Biochemist: The target is a bacterial HepT family RNase toxin from a type VII toxin-antitoxin system.

Target sequence: MKRVLLNKIESIERCVKRIDDIYEGDIEKLNDYLYQDAIVLNIQRACQQSIDLSMYLCSKLGLGIPKDSRDSFRLLKSKGILTENTSNLMEKMVGFRNVVIHEYQDVELEVIKFIVKKGSKDFLTYTREILSYLKNLEEKEN

Starting minibinder sequence: PSESALAFAIFVLEYFGSSIDELTDSELRAAARLARRALRASSARDSSSARRVIEEILEELERRLSQ

This is the structural model for those sequences.
């Protein structure tokens, strides 16, 4: 369980790091469609990996079968693993998972820029809450 | 607009609504334009609940912009 969770956490954090590396702190690089496409792809990967992590953890803890991908976050919240705010934001953010390229290109750049900045923070908050849970389990075992 | 395009607009607007205290005036205006465009595109064939979600978020955006 622990090694699989750590691998999934690392995968999410790599996606966030790639996003940061692509624009290198210059959010105006999103004016370029090549940078925009690369960043959006990494957001979609981070969404999918976050779903996979939450689904895996629900299964290992016997929390029942989530009704859908977003329900996996709600189950972790009910167990006290995620805060209410993190669960709520992740449920909304993972809606980005199935966005097709043409749909986000019809959206104003200011909207995309906010999603990139806020989403990166939300993914890292999510991984930190999972890591905190794992650390607490380890401390109790020793 | 397709079903997925409407679902994307609702996702964006709900995400912005959950973060509304963090939005700049420029972001508030951009979100309001997205909401208005989604309402225009959805009038012919969409569920009343989806339109209500968009309308409620738009009202809050407009309220913040008038302050």
């Amino acid at each position: 369980m622990k090694r699989v969770l750590l691998n999934k956490i690392e995968s999410i954090e790599r996606c966030v790091k790639r996003i940061d590396d692509i624009y290198e702190g210059d959010i105006e690089k999103l004016n370029d469609y090549l940078y925009q496409d690369a960043i959006v792809l990494n957001i979609q990967r981070a969404c999918q990996q976050s779903i996979d992590l939450s689904m895996y953890l629900c299964s290992k803890l016997g929390l029942g079968i989530p009704k859908d991908s977003r329900d996996s976050f709600r189950l972790l919240k009910s167990k006290g693993i995620l805060t209410e705010n993190t669960s709520n934001l992740m449920e909304k953010m993972v809606g980005f998972r199935n966005v097709v390229i043409h749909e986000y290109q019809d959206v104003e750049l200011e909207v995309i820029k906010f999603i990139v900045k806020k989403g990166s923070k939300d993914f890292l908050t999510y991984t930190r809450e999972i890591l905190s849970y794992l650390k607490n389990l380890e401390e109790k075992e020793n | 607009p397709s079903e997925s395009a409407l679902a994307f607009a609702i996702f964006v607007l709900e995400y912005f609504g959950s973060s509304i205290d963090e939005l700049t005036d420029s972001e508030l205006r951009a979100a309001a334009r997205l909401a208005r465009r989604a309402l225009r595109a959805s009038s012919a064939r969409d569920s009343s609940s989806a339109r209500r979600v968009i309308e409620e978020i738009l009202e809050e955006l407009e309220r913040r912009l008038s302050q």

Structural biologist: Every structure and effect we discuss is predicted, and none rests on a binding measurement.

Biochemist: What happens with S to P at position 19, in the binder's first helix?

Structural biologist: Predicted binding is greatly reduced. In the template, S19 rests against the target's F114, while the proline design cannot be placed reliably on the target. Proline lacks the backbone NH needed for helical hydrogen bonding, so it probably distorts a helix that lies along the interface. We keep serine.

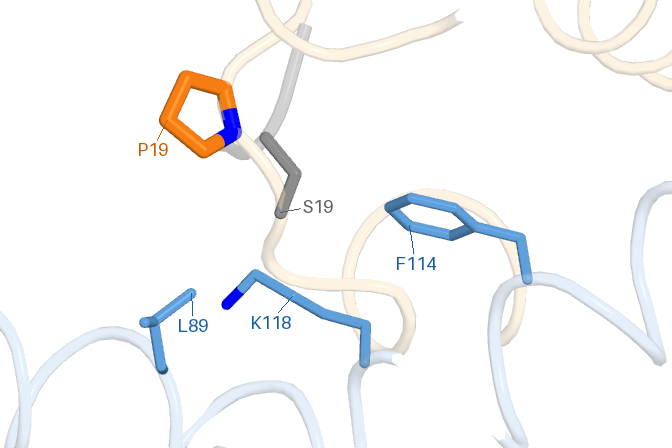
S to P at position 19, laid onto the template's pose near target L89, F114 and K118, with the old side chain gray, the new one orange and target residues blue. Dashes in these pictures mark polar contacts in a single prediction; the text follows the consensus of the predictions, so the two can differ.

Biochemist: What about A to G at position 30, in the second helix?

Structural biologist: That is predicted to weaken binding severely. A30 only grazes the target's E108, E110 and V111, and with glycine the binder's position becomes uncertain. Such light contacts hardly explain so large an effect. Alanine favors a helix whereas glycine makes the backbone more flexible, so the cost may lie partly in the binder's own structure. Alanine stays.

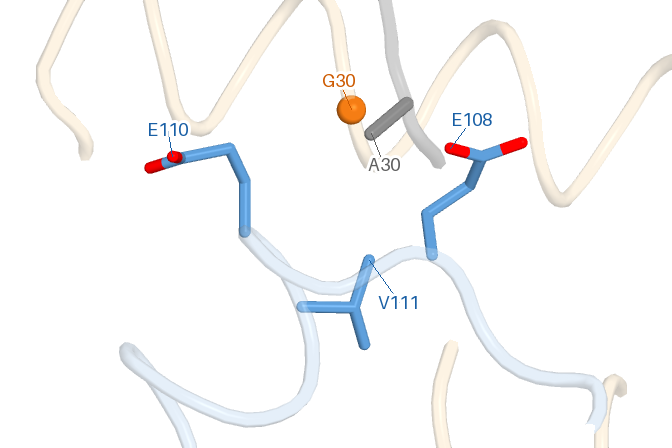
A to G at position 30, with target E108, E110 and V111.

Biochemist: And E to N at position 22, toward the end of the first helix?

Structural biologist: Predicted binding is essentially unchanged. E22 lies against the target's K118, and the shorter, neutral asparagine makes no lasting contact. Meanwhile, the binder's S19 leaves target F114 and forms a hydrogen bond with K118, which may compensate. With no clear gain, the template keeps glutamate.

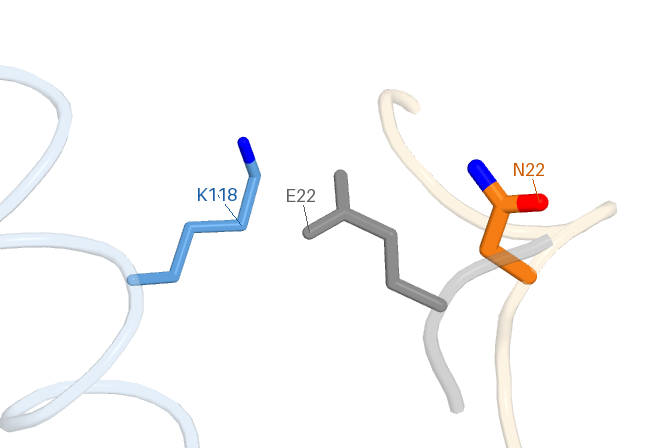
E to N at position 22, with target K118.

Biochemist: How does R to Y at position 37, in the second helix, fare?

Structural biologist: This design is expected to be a weaker binder. R37 donates a hydrogen bond to the backbone of the target's D106, whereas tyrosine merely brushes that residue. Arginine's long, flexible side chain and positive charge seem better suited to this acidic loop than a rigid ring is, and we retain it.

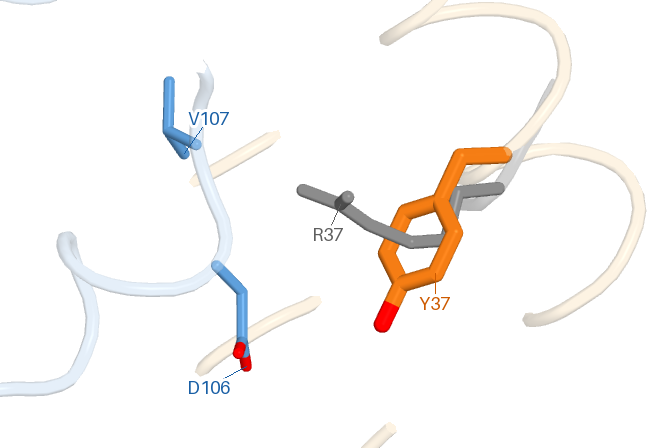
R to Y at position 37, with target D106 and V107.

Biochemist: Suppose we change F to G at position 11, in the first helix.

Structural biologist: Predicted binding stays about the same. F11 covers the target's K92, M93, G95 and F96, and glycine keeps only a faint touch on K92 and F96. The binder's Y15 picks up contact with F96, perhaps offsetting part of the loss. Evidently a side chain can touch a broad patch without being essential to the prediction. The template still keeps phenylalanine.

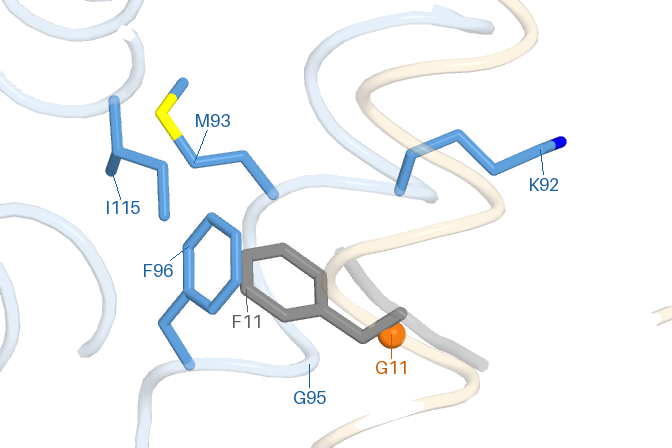
F to G at position 11, with target K92, M93, G95, F96 and I115.

Biochemist: Back in the second helix, what does A to P at position 30 do?

Structural biologist: It is predicted to destabilize the complex. Alanine's light contacts with target E108, E110 and V111 give way to a model with no dependable binding arrangement. Like glycine, proline is poor within a helix, though it restricts the backbone instead of loosening it. That is a plausible cause, and we leave the change out.

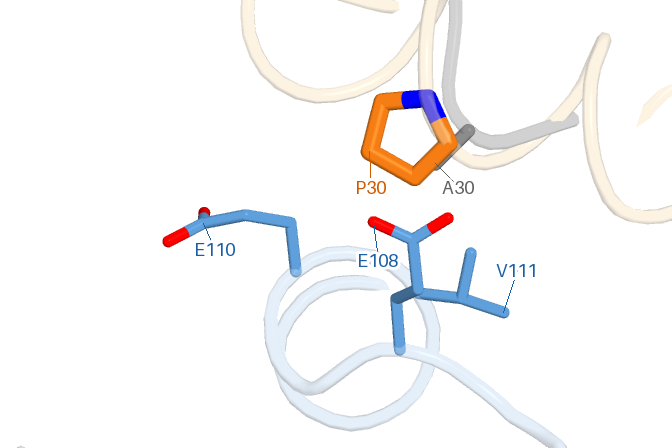
A to P at position 30, with target E108, E110 and V111.

Biochemist: What of L to F at position 23, in the loop between the first two helices?

Structural biologist: Here we expect a much weaker binder. L23 sits against the target's F114, but with phenylalanine the prediction does not settle on a trustworthy complex. Two aromatic rings can pair well, provided they have room and a suitable angle. The larger, flatter side chain may have neither in this loop, so leucine remains.

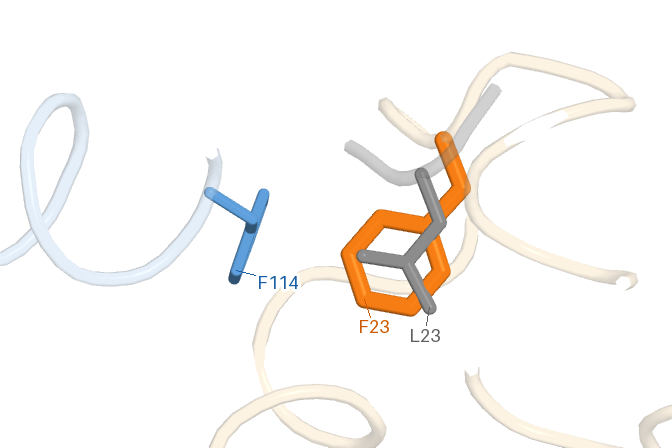
L to F at position 23, with target F114.

Biochemist: How about E to Y at position 14, in the first helix?

Structural biologist: Predicted binding is reduced. E14 lies alongside the target's K92, which tyrosine scarcely reaches, although the binder's S18 now meets that lysine. The change also removes a negative charge beside a positive one, and the new serine contact apparently does not make up for it. We stay with glutamate.

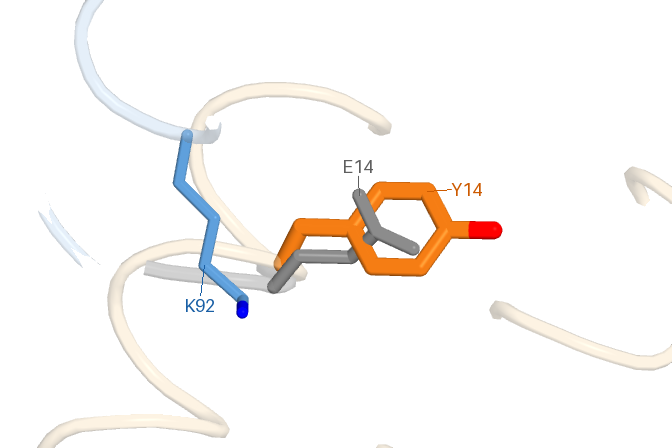
E to Y at position 14, with target K92.

Biochemist: And F to W at position 16, in the same helix?

Structural biologist: The change is predicted to destabilize the complex greatly. F16 nestles against the target's V111 and F114, while the tryptophan design has no well-defined placement. Both side chains suit a hydrophobic surface chemically, so my inference is that the double ring is too bulky for the space. It is not carried forward.

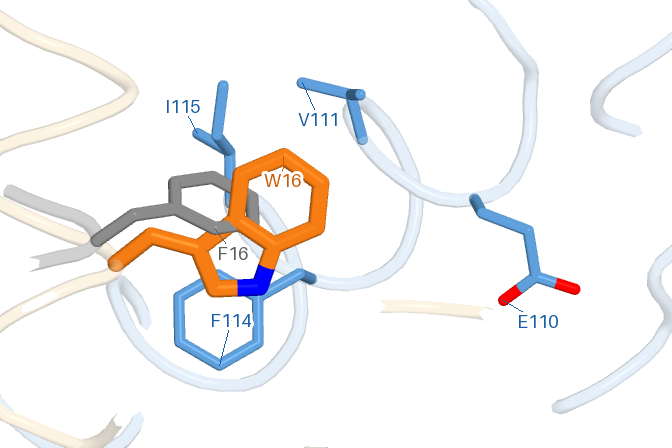
F to W at position 16, with target E110, V111, F114 and I115.

Biochemist: What does A to I at position 30 give?

Structural biologist: A far weaker binder, according to the prediction. Where alanine skims target E108, E110 and V111, isoleucine leaves the whole docking arrangement in doubt. It branches right next to the backbone and may crowd the place where the second helix approaches the target. Light contact need not mean there is spare room. The template keeps alanine.

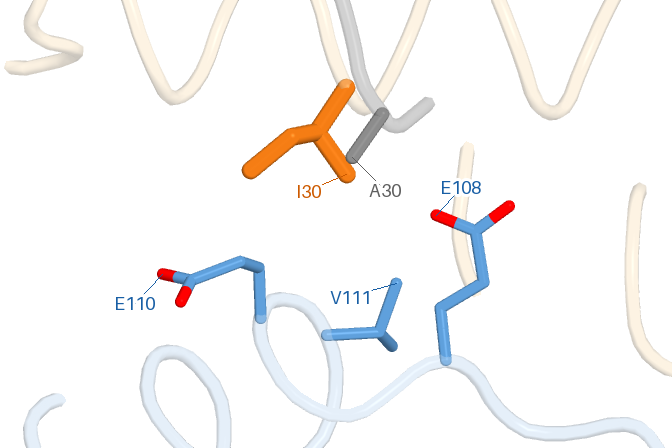
A to I at position 30, with target E108, E110 and V111.

Biochemist: And A to L at position 30?

Structural biologist: Predicted binding again falls sharply, with no reliable model of what replaces alanine's contacts at target E108, E110 and V111. Leucine is comfortable in helices, so helix preference alone is unlikely to explain this position. Taken with glycine, proline and isoleucine, it suggests a need for a residue that is both small and helix-forming. Alanine is both, and it stays.

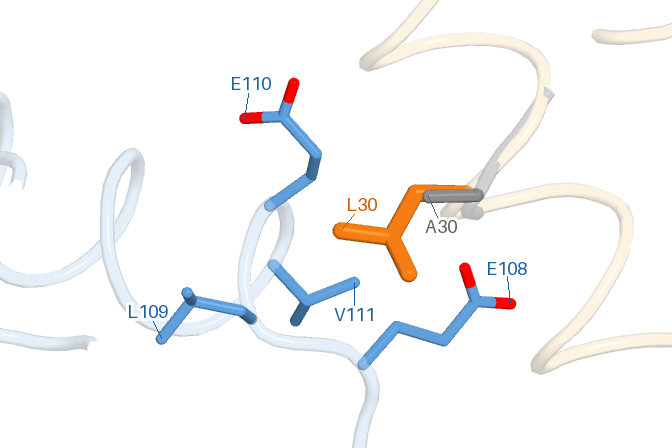
A to L at position 30, laid onto the template's pose, with target E108, L109, E110 and V111.

Biochemist: What happens with F to L at position 16?

Structural biologist: This is predicted to strengthen binding. Leucine keeps phenylalanine's contacts with the target's V111 and F114. Around it, the binder's Y15 trades target F114 for F96, and the binder's E22 gains contact with F114. A smaller hydrophobic side chain may let the helix settle more comfortably, which also fits the result for tryptophan. The design with L16 becomes the template.

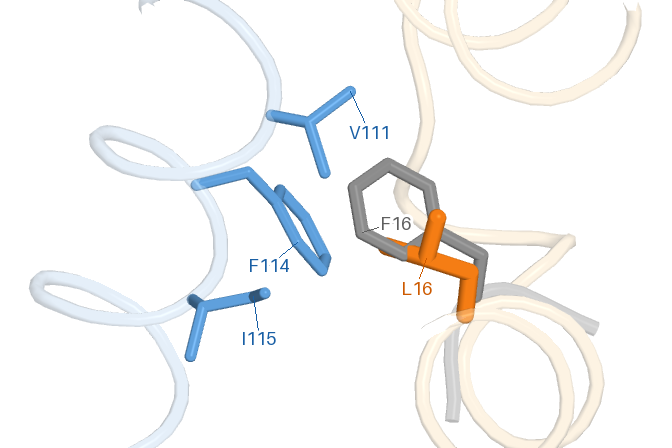
F to L at position 16, with target V111, F114 and I115.

Biochemist: What about P to M at position 1, the binder's amino terminus?

Structural biologist: Predicted binding is improved. Proline has no persistent contact with the target, and methionine just brushes its D106. Farther along, the binder's V12 gains a hydrophobic contact with target V107. A small shift in how the first helix sits could be responsible, since methionine's own contact seems too slight to explain the gain. M1 joins L16 in the template.

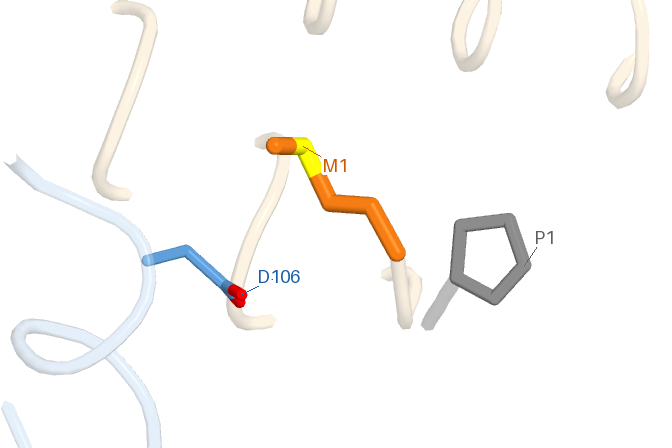
P to M at position 1, with target D106.

Biochemist: And A to K at position 50, in the third helix?

Structural biologist: There is no appreciable change in predicted binding. Neither alanine nor lysine makes sustained contact with the target, so the added positive charge has no partner there. The position appears to tolerate the longer side chain without benefiting from it, and the template is left as it is.

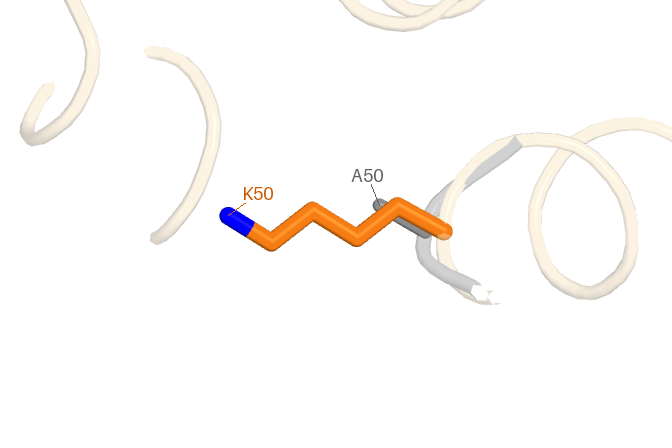
A to K at position 50, with no target residue close enough to be drawn.

Biochemist: How does S to A at position 18, in the first helix, turn out?

Structural biologist: It is expected to be a stronger binder. In the current template, S18 forms a hydrogen bond with the target's N88. Alanine gives that up and only lightly touches N88, L89 and K92, while the binder's F11 regains contact with target F96. A hydrogen bond near solvent can be worth little, because water offers alternatives, and alanine's greater helix preference may outweigh it. We carry A18 forward with M1 and L16.

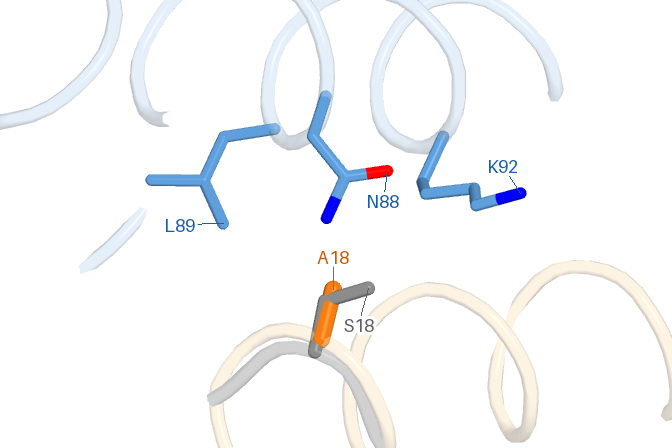
S to A at position 18, with target N88, L89 and K92.

Biochemist: What is the effect of L to T at position 34, in the second helix?

Structural biologist: It is predicted to weaken binding. Both residues contact the target's V107, but threonine is shorter, more polar and branched next to the backbone. The binder's S4 loses its close fit against target E103, and its E27 loses a backbone hydrogen bond to target E110, although its R33 gains contact with target E108. The branching may disturb how the helix sits. Leucine is retained.

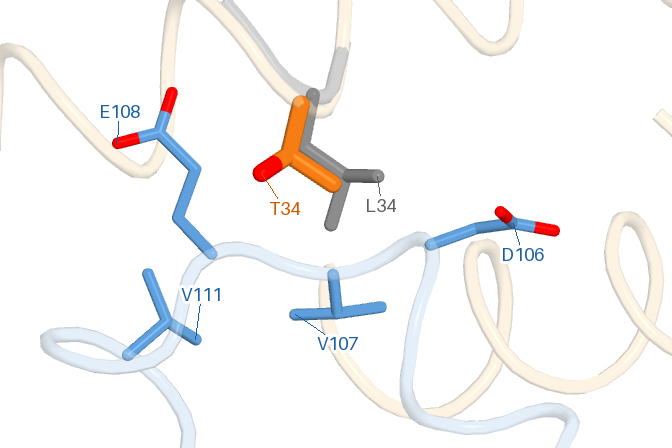
L to T at position 34, with target D106, V107, E108 and V111.

Biochemist: What does A to G at position 30 do in the present template?

Structural biologist: Predicted binding is reduced, though less drastically than before, and this time there is an interpretable complex. Glycine still grazes target E108 and V111 but no longer E110, and the binder's E27 loses its backbone hydrogen bond to E110. The binder's R33 gains contact with E108, and its R37 forms a salt bridge to the same residue. Those gains apparently cannot repay the loss of alanine's methyl group and helical support, so A30 stays.

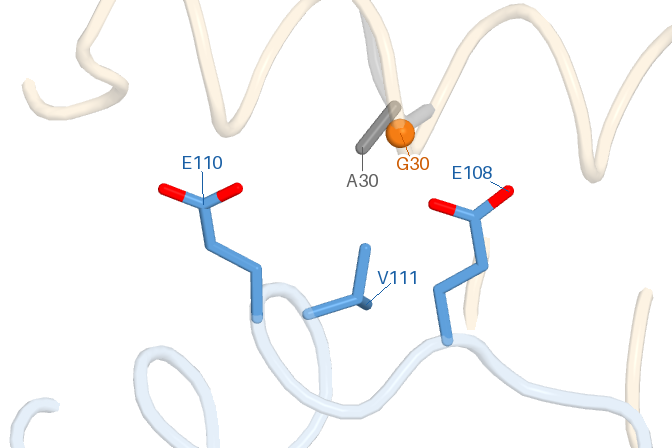
A to G at position 30 in the updated template, with target E108, E110 and V111.

Biochemist: And L to I at position 34?

Structural biologist: The complex is predicted to be destabilized. Isoleucine keeps leucine's contact with target V107 and adds one with V111, so the contacts do not explain the result. It is hydrophobic like leucine but shares threonine's branching next to the backbone, which helices accommodate less readily. That shape is the likelier common cause, and we keep leucine.

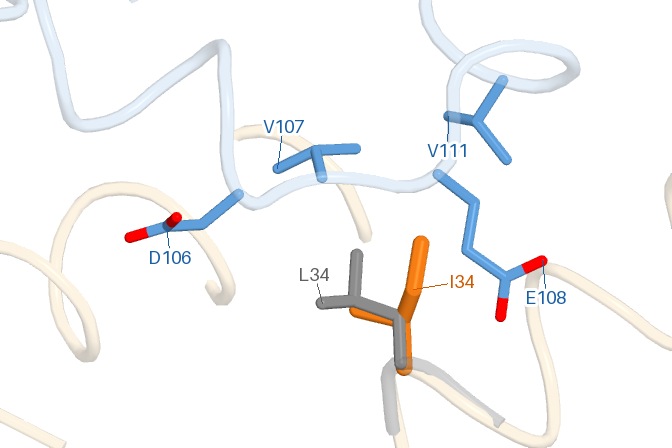
L to I at position 34, with target D106, V107, E108 and V111.

Biochemist: Which design comes out best overall?

Structural biologist: The one combining P to M at position 1, F to L at position 16 and S to A at position 18. Its interface is modelled with confidence, and it is expected to be a much stronger binder than the starting design.

Final sequence: MSESALAFAIFVLEYLGASIDELTDSELRAAARLARRALRASSARDSSSARRVIEEILEELERRLSQ

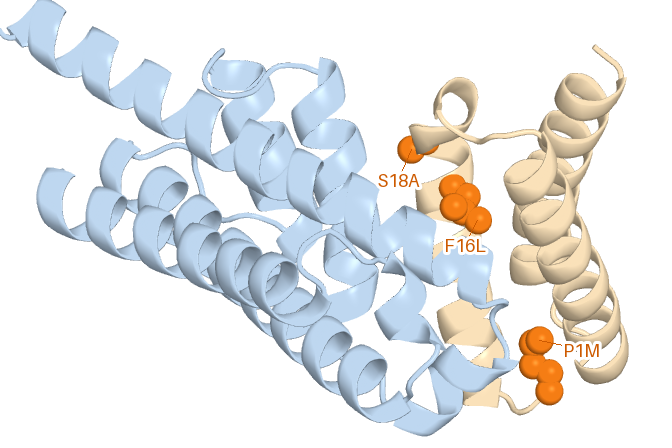
The whole final complex, with the target pale blue, the binder pale orange and the side chains that differ from the start as orange spheres.

Biochemist: So what does this target want from a binder?

Structural biologist: The predictions favor a helix that lays well-fitted hydrophobic side chains along its surface. Binder F8 meets target F96, V99, E103, Y104 and V107, and binder V12 meets F96 and I115. Binder Y15 spans a patch including M93, F96 and I115, with hydrogen bonds to D122 and the backbone of G119. Those three positions are unvaried, so their importance is inferred from contacts, and the tolerance of glycine at position 11 calls for caution. Leucine is the favored residue at position 16 against target V111 and F114, at 23 against F114, and at 34 against V107.

Around that core, the predictions favor complementary polar groups. In the final model, binder E14 and E22 form salt bridges with target R70 and K118, though E22 looks replaceable. Binder R33 pairs with target E108, and R37 reaches the backbone of D106. Binder S4 bonds to target E103, while S26 and the backbone of E27 bond to E110.

Alanine is preferred at positions 18 and 30, and methionine over proline at position 1. The things to avoid are proline within the contacting helices, larger rings at 16 or 23, tyrosine at 14 or 37, branching next to the backbone at 34, and either glycine or added bulk at 30.